# Reading a nanobody interface on a Lactococcus VOC family protein

The starting design is a 117-residue nanobody that meets a VOC family protein from Lactococcus through CDR2, CDR3 and part of its framework.

Target sequence: MKLDTYGLFVKNLAVMVPFYCENLGFTTEWDGNPDHADLFDKVTGFRLMLSQRNFIEELLGRKTVEFDLNMRMEQAFLVGSHSEVDEKFVAFKLAGIKIISEPVTYPWGQRAFYFADPEGNLSEIFAE

Starting nanobody: QVQLQESGGGLVQAGGSLRLSCKASGITVSKYVMTWYRQAPGKERELVALIYLTDFIFTVDSVKGRFTISRDNVQNTVYLEMNNLKPEDTAVYYCNAITVNGDLDYWGQGTQVTVSS

This is the structural model for those sequences.
């Protein structure tokens, strides 16, 4: 058994797909299907699946819960240095990406800042 | 107030070309996800093409190679160049603008494109 795929259930693929590809280093062969896209991390090839929320709600007969910020998960994006963390922070802020916290160097040595994707999923840019 | 005004629709014969325009006021098109959608009678609204913030461009496979989205930041206008039009492209075409963080979205009133056989 292996963890094969991580999935996000999204409201708007036309917003989420370009966000991940432009800002977070994903590639895709998405054909414009409003219900599904497979994204692949450019460096590792790890599969991030984006699927329309209505699909899983109908499949399971349950409603998803709306939050301004989903703090029950995180996505952590590794960059090569502490200075690259700061450069990404400035770029994301200028791009209008929702910043959750500014860069901090933690006692264990990592430097990170937190942001949200367009649908409120908690994410971080960090370096060792 | 934010307004998106589509123009350039009309009646055209199959194989013909049209250029749609979406002129924006109250926002700067280079700072938004700008998208063209279309809706045929009795069908759901579907994505056609988008241009994202800097230079990310996406066009759905059914119109790829025939339709091209572009942006003129000086005129604050987004275009959809439509070539080799087919009857299946007949629809109302809508311009959409959404913020990067997804919290605000704006729609135009639409422009009719009719492609005759």
């Amino acid at each position: 058994m292996k963890l094969d795929t991580y999935g996000l259930f999204v409201k708007n693929l036309a917003v989420m797909v370009p966000f991940y590809c432009e800002n977070l280093g994903f590639t895709t062969e998405w054909d414009g299907n409003p219900d599904h896209a497979d994204l692949f991390d450019k460096v590792t090839g790890f599969r991030l699946m984006l699927s329309q929320r209505n699909f899983i709600e109908e499949l399971l007969g349950r409603k998803t819960v709306e939050f301004d910020l989903n703090m029950r998960m995180e996505q952590a994006f590794l960059v090569g240095s502490h200075s690259e963390v700061d450069e990404k922070f400035v770029a994301f802020k200028l791009a209008g990406i929702k910043i959750i916290s500014e860069p901090v160097t933690y006692p264990w040595g990592q430097r990170a800042f937190y942001f949200a994707d367009p649908e409120g999923n908690l994410s971080e840019i960090f370096a060792e | 107030q934010v307004q998106l005004q589509e123009s350039g629709g009309g009646l055209v014969q199959a194989g013909g070309s049209l250029r749609l325009s979406c002129k924006a006021s109250g926002i700067t098109v280079s700072k938004y996800v700008m998208t063209w959608y279309r809706q045929a009678p009795g069908k759901e609204r579907e994505l056609v093409a988008l241009i994202y913030l800097t230079d990310f461009i996406f066009t759905v496979d059914s119109v790829k190679g025939r339709f091209t989205i572009s942006r003129d930041n000086v005129q604050n206008t987004v275009y959809l160049e439509m070539n080799n039009l087919k009857p299946e492209d007949t629809a109302v075409y809508y311009c959409n603008a959404i913020t990067v963080n997804g919290d605000l979205d704006y729609w135009g009133q639409g422009t009719q494109v009719t492609v005759s056989s």

Numbering runs sequentially along each chain and follows no antibody scheme. All structures and outcomes here come from computing and comparing models, not from measurement.

In CDR2, binder L50, Y52 and F56 cover a helical stretch of the target from A14 to N23, and T54 hydrogen-bonds to target E22. Binder F58 and framework residues L47 and D61 meet the target's W30–G32 loop. In CDR3, binder I98 touches target V15, while V100 rests against target F19, G96 and I97.

Each round makes replacements in the running best, initially this design, and is compared with it.

## Round 1: F56D

Is binding gained or reduced with F56D in CDR2?

Prediction: Reduced. The phenylalanine lies against target P18 and C21, whereas the aspartate variant cannot be placed reliably. A short, charged side chain probably makes a poor cover for this nonpolar patch. F56 stays.

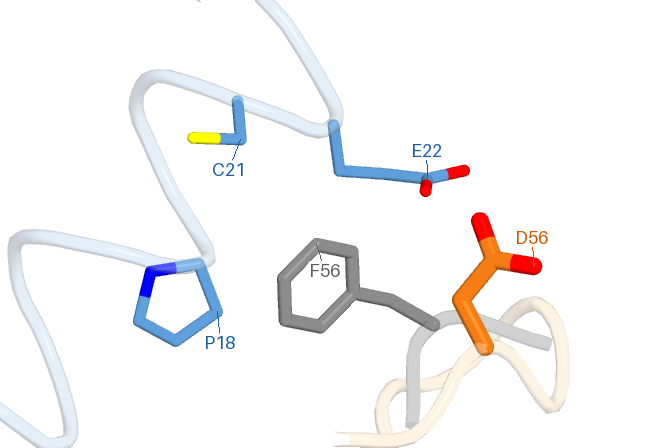
F56D, laid onto the earlier pose near target P18, C21 and E22, with the old side chain gray, the new one orange and target residues blue. The close-ups each come from a single predicted structure, whose polar contacts are dashed; a bond that most other predictions lack is treated as absent in the text.

## Round 2: V100R

Would V100R in CDR3 be a gain or a loss for binding to the target?

Prediction: A loss. Valine nestles against target F19, G96 and I97, and with arginine the model finds no dependable arrangement. This hydrophobic site seems ill suited to a long, charged side chain. V100 stays.

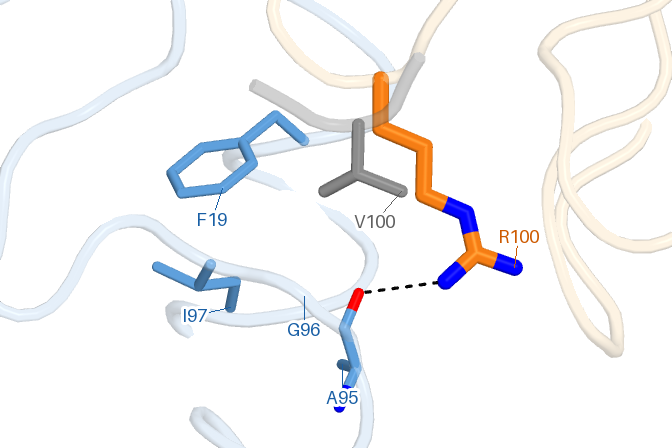
V100R beside target F19, A95, G96 and I97.

## Round 3: F56M/V100G

Would F56M/V100G tighten or loosen the grip on the target?

Prediction: Loosen it. Methionine replaces the ring over target P18 and C21, glycine removes the side chain facing target F19 and I97, and the docking becomes uncertain. Lost nonpolar packing is a plausible cause, but the two effects cannot be separated. Neither replacement is kept.

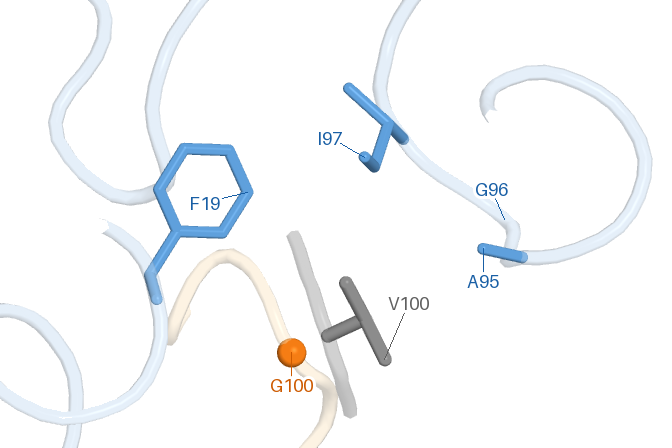
V100G, laid onto the earlier pose near target F19, A95, G96 and I97.

## Round 4: F58V

Would the F58V variant, altered in CDR2, bind the target less well than the running best?

Prediction: No, it would bind better. Valine keeps the contacts with target W30 and D31 and gives up G32. Binder L47 now reaches target G32, L50 shifts from target P18 to W30, and F56 adds target V17, although Y52 loses its hydrogen bond to target N23. A more compact hydrophobic residue may let its neighbours settle closer. F58V is carried forward.

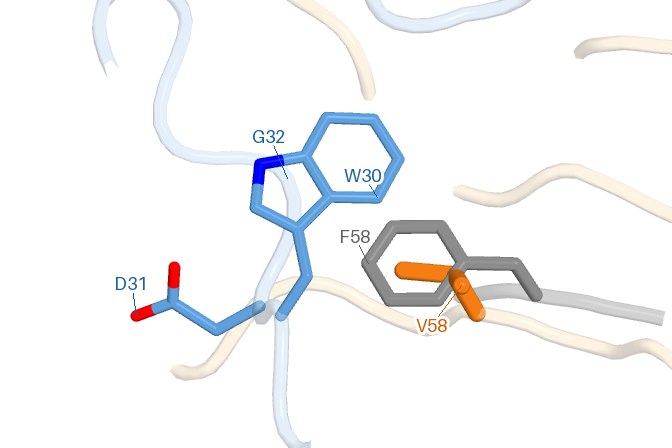
F58V beside target W30, D31 and G32.

## Round 5: D55G

Could D55G in CDR2 cost the binder some of its grip on the target?

Prediction: No, the grip tightens. The aspartate only grazes target E22, and glycine makes no lasting contact. Binder Y52 gains target F19 and recovers its bond to N23, while L50 returns to target P18. The contacts that L47, L50 and F56 gained in round 4 disappear. Removing a negative charge near a glutamate may help, as may glycine's backbone freedom. D55G is carried forward.

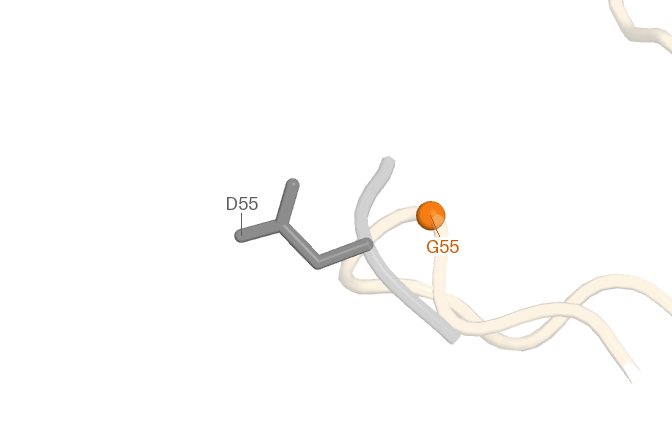
D55G, with the old binder laid onto the new pose and no target residue near enough to draw.

## Round 6: N101S

Is binding gained or reduced with N101S in CDR3?

Prediction: Gained. Both side chains merely brush target G96, K98 and P118, with serine also skimming D117. Elsewhere, binder L50 loses target P18 and F56 loses target C21, so the contacts do not explain the improvement. N101S is carried forward.

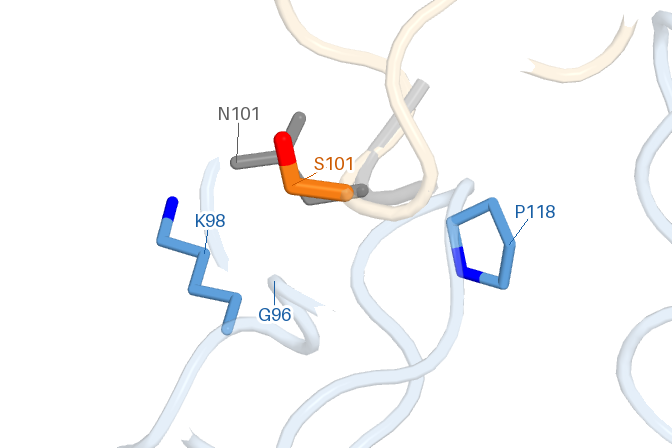
N101S beside target G96, K98 and P118.

## Round 7: G102S

Would G102S in CDR3 be a gain or a loss for binding to the target?

Prediction: A loss. Serine turns a glancing touch on target P118 into real packing, and binder L50 regains target P18, so the contacts alone would suggest the opposite. The loop may need a backbone shape that glycine adopts more easily. G102 stays.

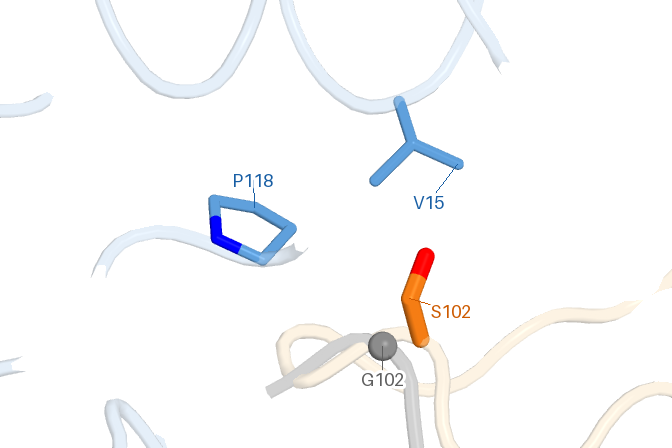
G102S beside target V15 and P118.

## Round 8: V33L

Would V33L in CDR1 tighten or loosen the grip on the target?

Prediction: Tighten it. Valine scarcely reaches target A14, whereas the longer leucine packs against target V15. Binder L50 regains target P18 and V100 adds target A95, though Y52 loses target F19. The extra carbon appears to fill a hydrophobic gap beside the helix. V33L is carried forward.

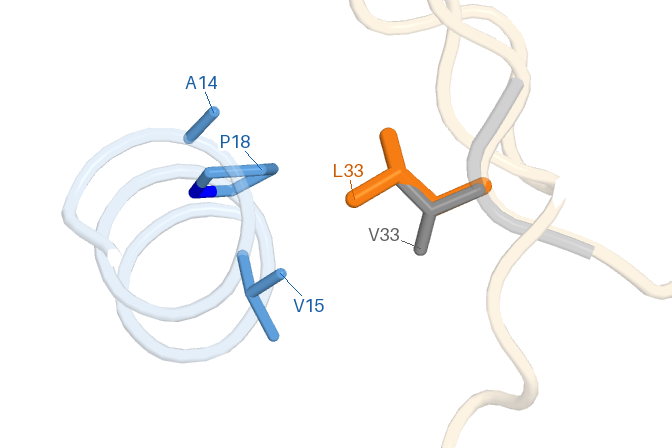
V33L beside target A14, V15 and P18.

## Round 9: Y52E

Would the Y52E variant, altered in CDR2, bind the target less well than the running best?

Prediction: Yes, much less well. Tyrosine rests on target P18 and E22 and hydrogen-bonds to N23, while the glutamate variant has no trustworthy placement. Glutamate removes both ring and hydroxyl, and probably brings a like charge close to target E22. Y52 stays.

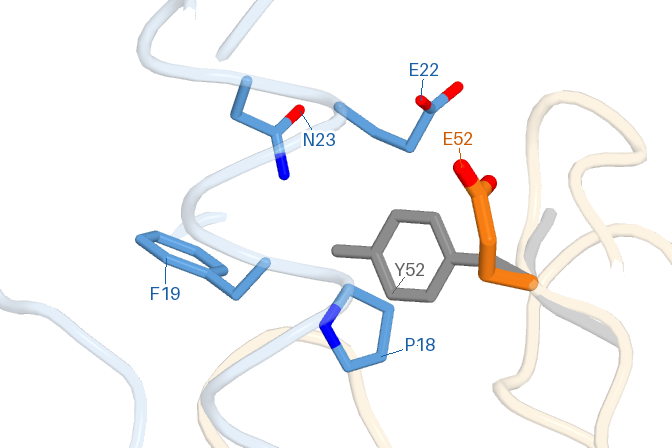
Y52E, laid onto the earlier pose near target P18, F19, E22 and N23.

## Round 10: F56P

Could F56P cost the binder some of its grip on the target?

Prediction: Yes, the grip loosens greatly. Phenylalanine here covers target P18 and E22. Proline holds no consistent contact, and the nanobody docks differently. It may distort the backbone, but like aspartate and methionine it also lacks the broad aromatic face this site seems to prefer. F56 stays.

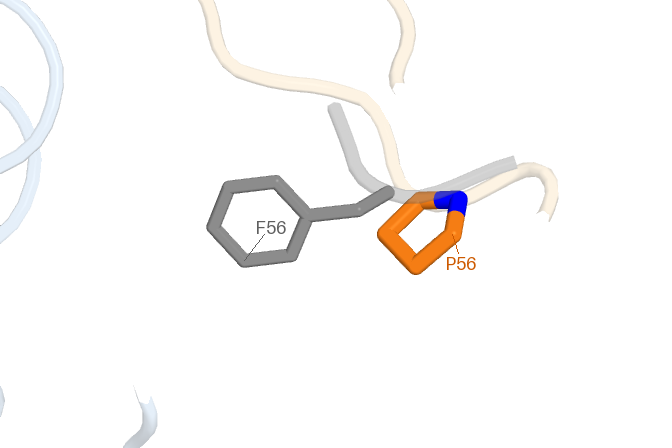
F56P, with the old binder laid onto the new pose and no target residue near enough to draw.

## Round 11: Y52F

Is binding gained or reduced with Y52F?

Prediction: Sharply reduced. Phenylalanine keeps the ring that lies on target P18 and E22 but lacks the hydroxyl that bonds to N23, and no convincing complex emerges. Together with round 9, this suggests that the whole tyrosine is needed. The bond to N23 may not be the full explanation, since round 4 improves while losing it. Y52 stays.

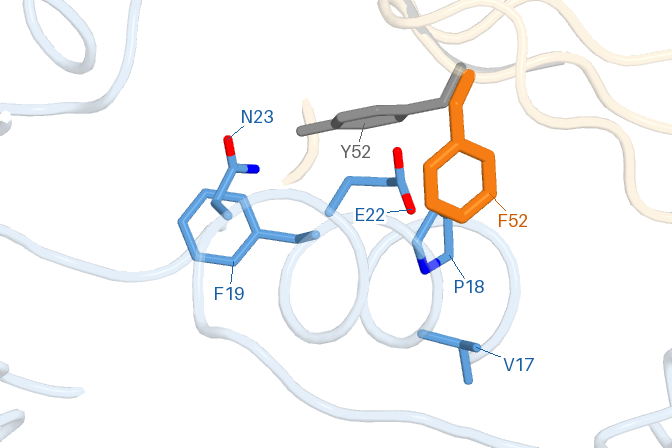
Y52F, laid onto the earlier pose near target V17, P18, F19, E22 and N23.

## Round 12: L53V/T54K

Would L53V/T54K in CDR2 be a gain or a loss for binding to the target?

Prediction: A gain. Position 53 trades a faint contact with target A95 for one with E22. Like threonine, K54 packs against target E22 and hydrogen-bonds to it, now through the backbone, and binder G55 adds another backbone bond to that residue. Binder Y52 gains target F19 but loses its bond to N23, and F56 gains target V17.

The loop seems to fit more snugly around the glutamate. Lysine's charge could help, though no salt bridge appears and neither replacement can be credited alone. Both are carried forward.

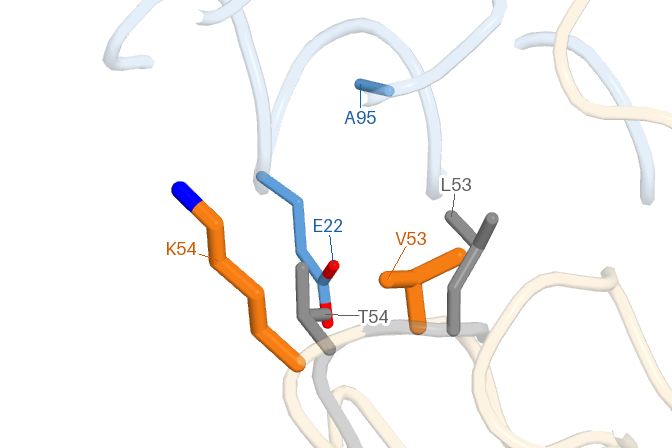
L53V/T54K beside target E22 and A95.

## Round 13: G102S

Would G102S tighten or loosen the grip of the current running best?

Prediction: Loosen it greatly. Where glycine just skims target P118, serine forms a backbone hydrogen bond to target K93 in a different docking arrangement. Two backgrounds now disfavor serine, consistent with a need for glycine's flexibility or small size. G102 stays.

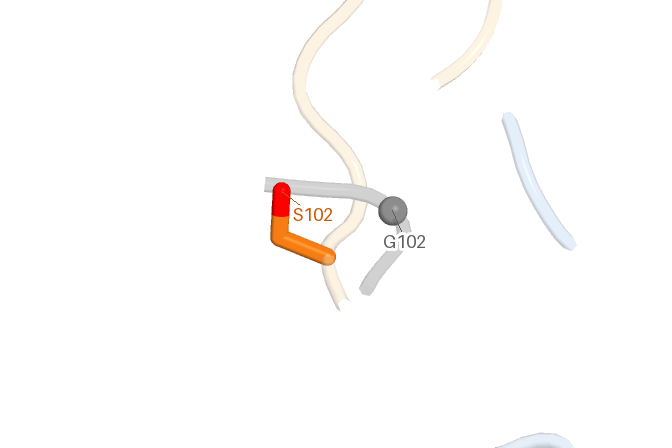
G102S, with the old binder laid onto the new pose and no target residue near enough to draw.

## Round 14: L33W

Would the L33W variant bind the target less well than the running best?

Prediction: Yes, far less well. Leucine sits against target V15, but with tryptophan the model cannot settle on a placement. The space seems to have a size limit: valine falls short, leucine fits, and tryptophan probably crowds the helix. L33 stays.

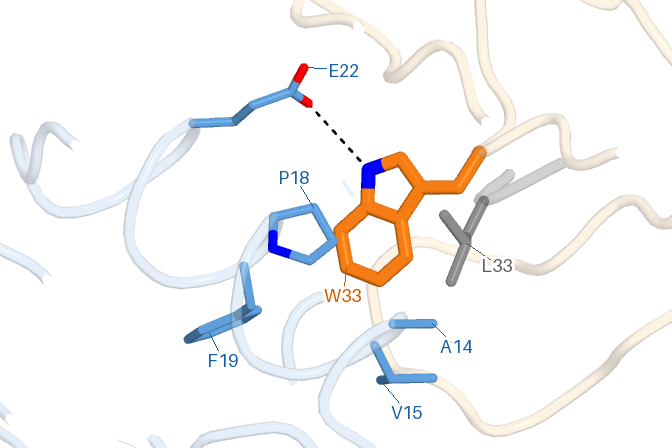
L33W beside target A14, V15, P18, F19 and E22.

## Round 15: V53H

Could V53H cost the binder some of its grip on the target?

Prediction: Yes, the grip loosens. Valine lightly touches target E22, while histidine packs against target A95. Binder Y52 recovers its bond to target N23, and F56 loses target T28. This exchange does not clearly explain the decline, though the larger side chain may nudge CDR2 out of place. V53 stays.

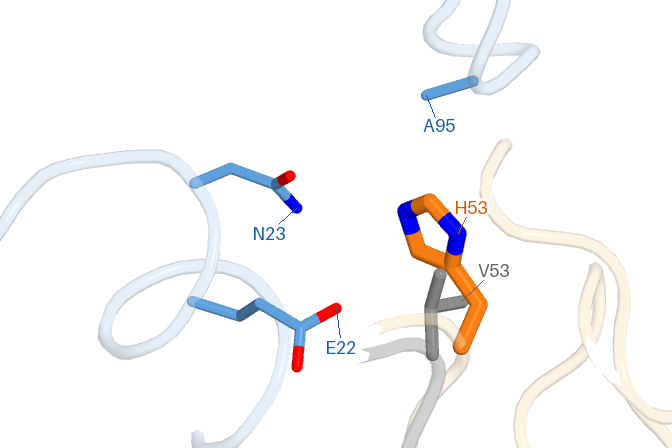
V53H beside target E22, N23 and A95.

## Round 16: V58G

Is binding gained or reduced with V58G?

Prediction: Reduced. Valine leans on target W30 and D31, whereas glycine keeps no stable contact, and binder V100 also loses target A95. Read alongside round 4, this suggests that position 58 needs some nonpolar bulk, but less than phenylalanine supplies. V58 stays.

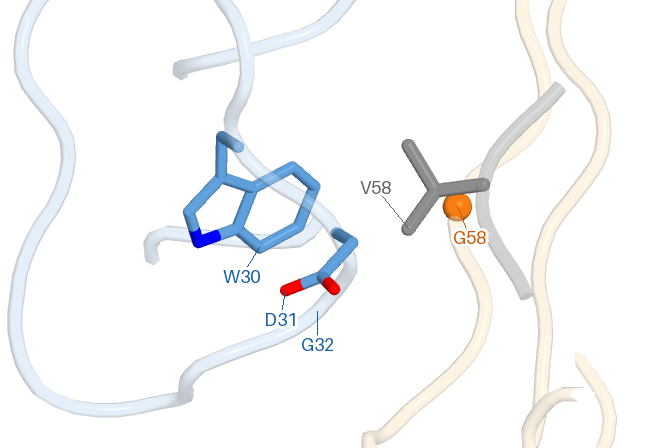
V58G beside target W30, D31 and G32.

## The resulting design

The overall best is the round 12 design, carrying V33L/L53V/T54K/D55G/F58V/N101S. It is predicted to bind far better than the start, and its interface is modelled with confidence.

Final nanobody: QVQLQESGGGLVQAGGSLRLSCKASGITVSKYLMTWYRQAPGKERELVALIYVKGFIVTVDSVKGRFTISRDNVQNTVYLEMNNLKPEDTAVYYCNAITVSGDLDYWGQGTQVTVSS

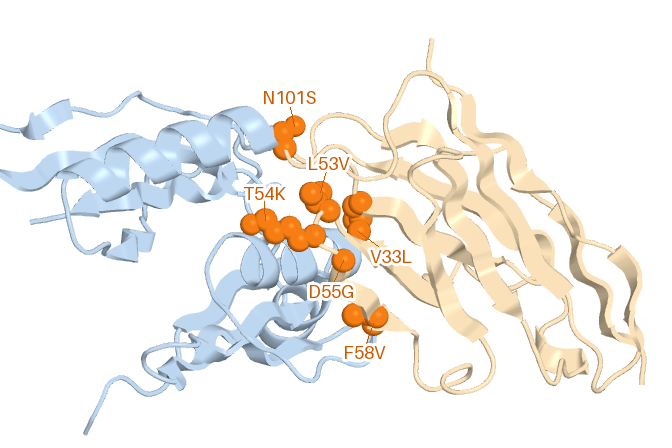
The whole final complex, with the target pale blue, the binder pale orange and side chains that differ from the start as orange spheres.

## What this target wants

The predictions favor nonpolar coverage of the target's A14–N23 stretch. Binder Y52, on target P18, F19 and E22, needs its hydroxyl and probably its ring. Binder F56 supplies an aromatic face across target V17, P18, C21, E22 and T28, and the backbone at binder positions 54–56 hydrogen-bonds to target E22.

Around this core, the models favor mid-sized aliphatic side chains on the binder: L33 against target V15, V58 against target W30 and D31, and V100 against target F19 and A95–I97. Binder L47 and L50 add packing, though neither is varied. Glycine is preferred at 55 and 102, serine at 101, and valine with lysine at 53 and 54.

The predictions argue against acidic residues at binder positions 52, 55 and 56, proline at 56, arginine at 100 and serine at 102. They also disfavor bulky rings at 33, 53 and 58, and removing the side chain at 58 altogether.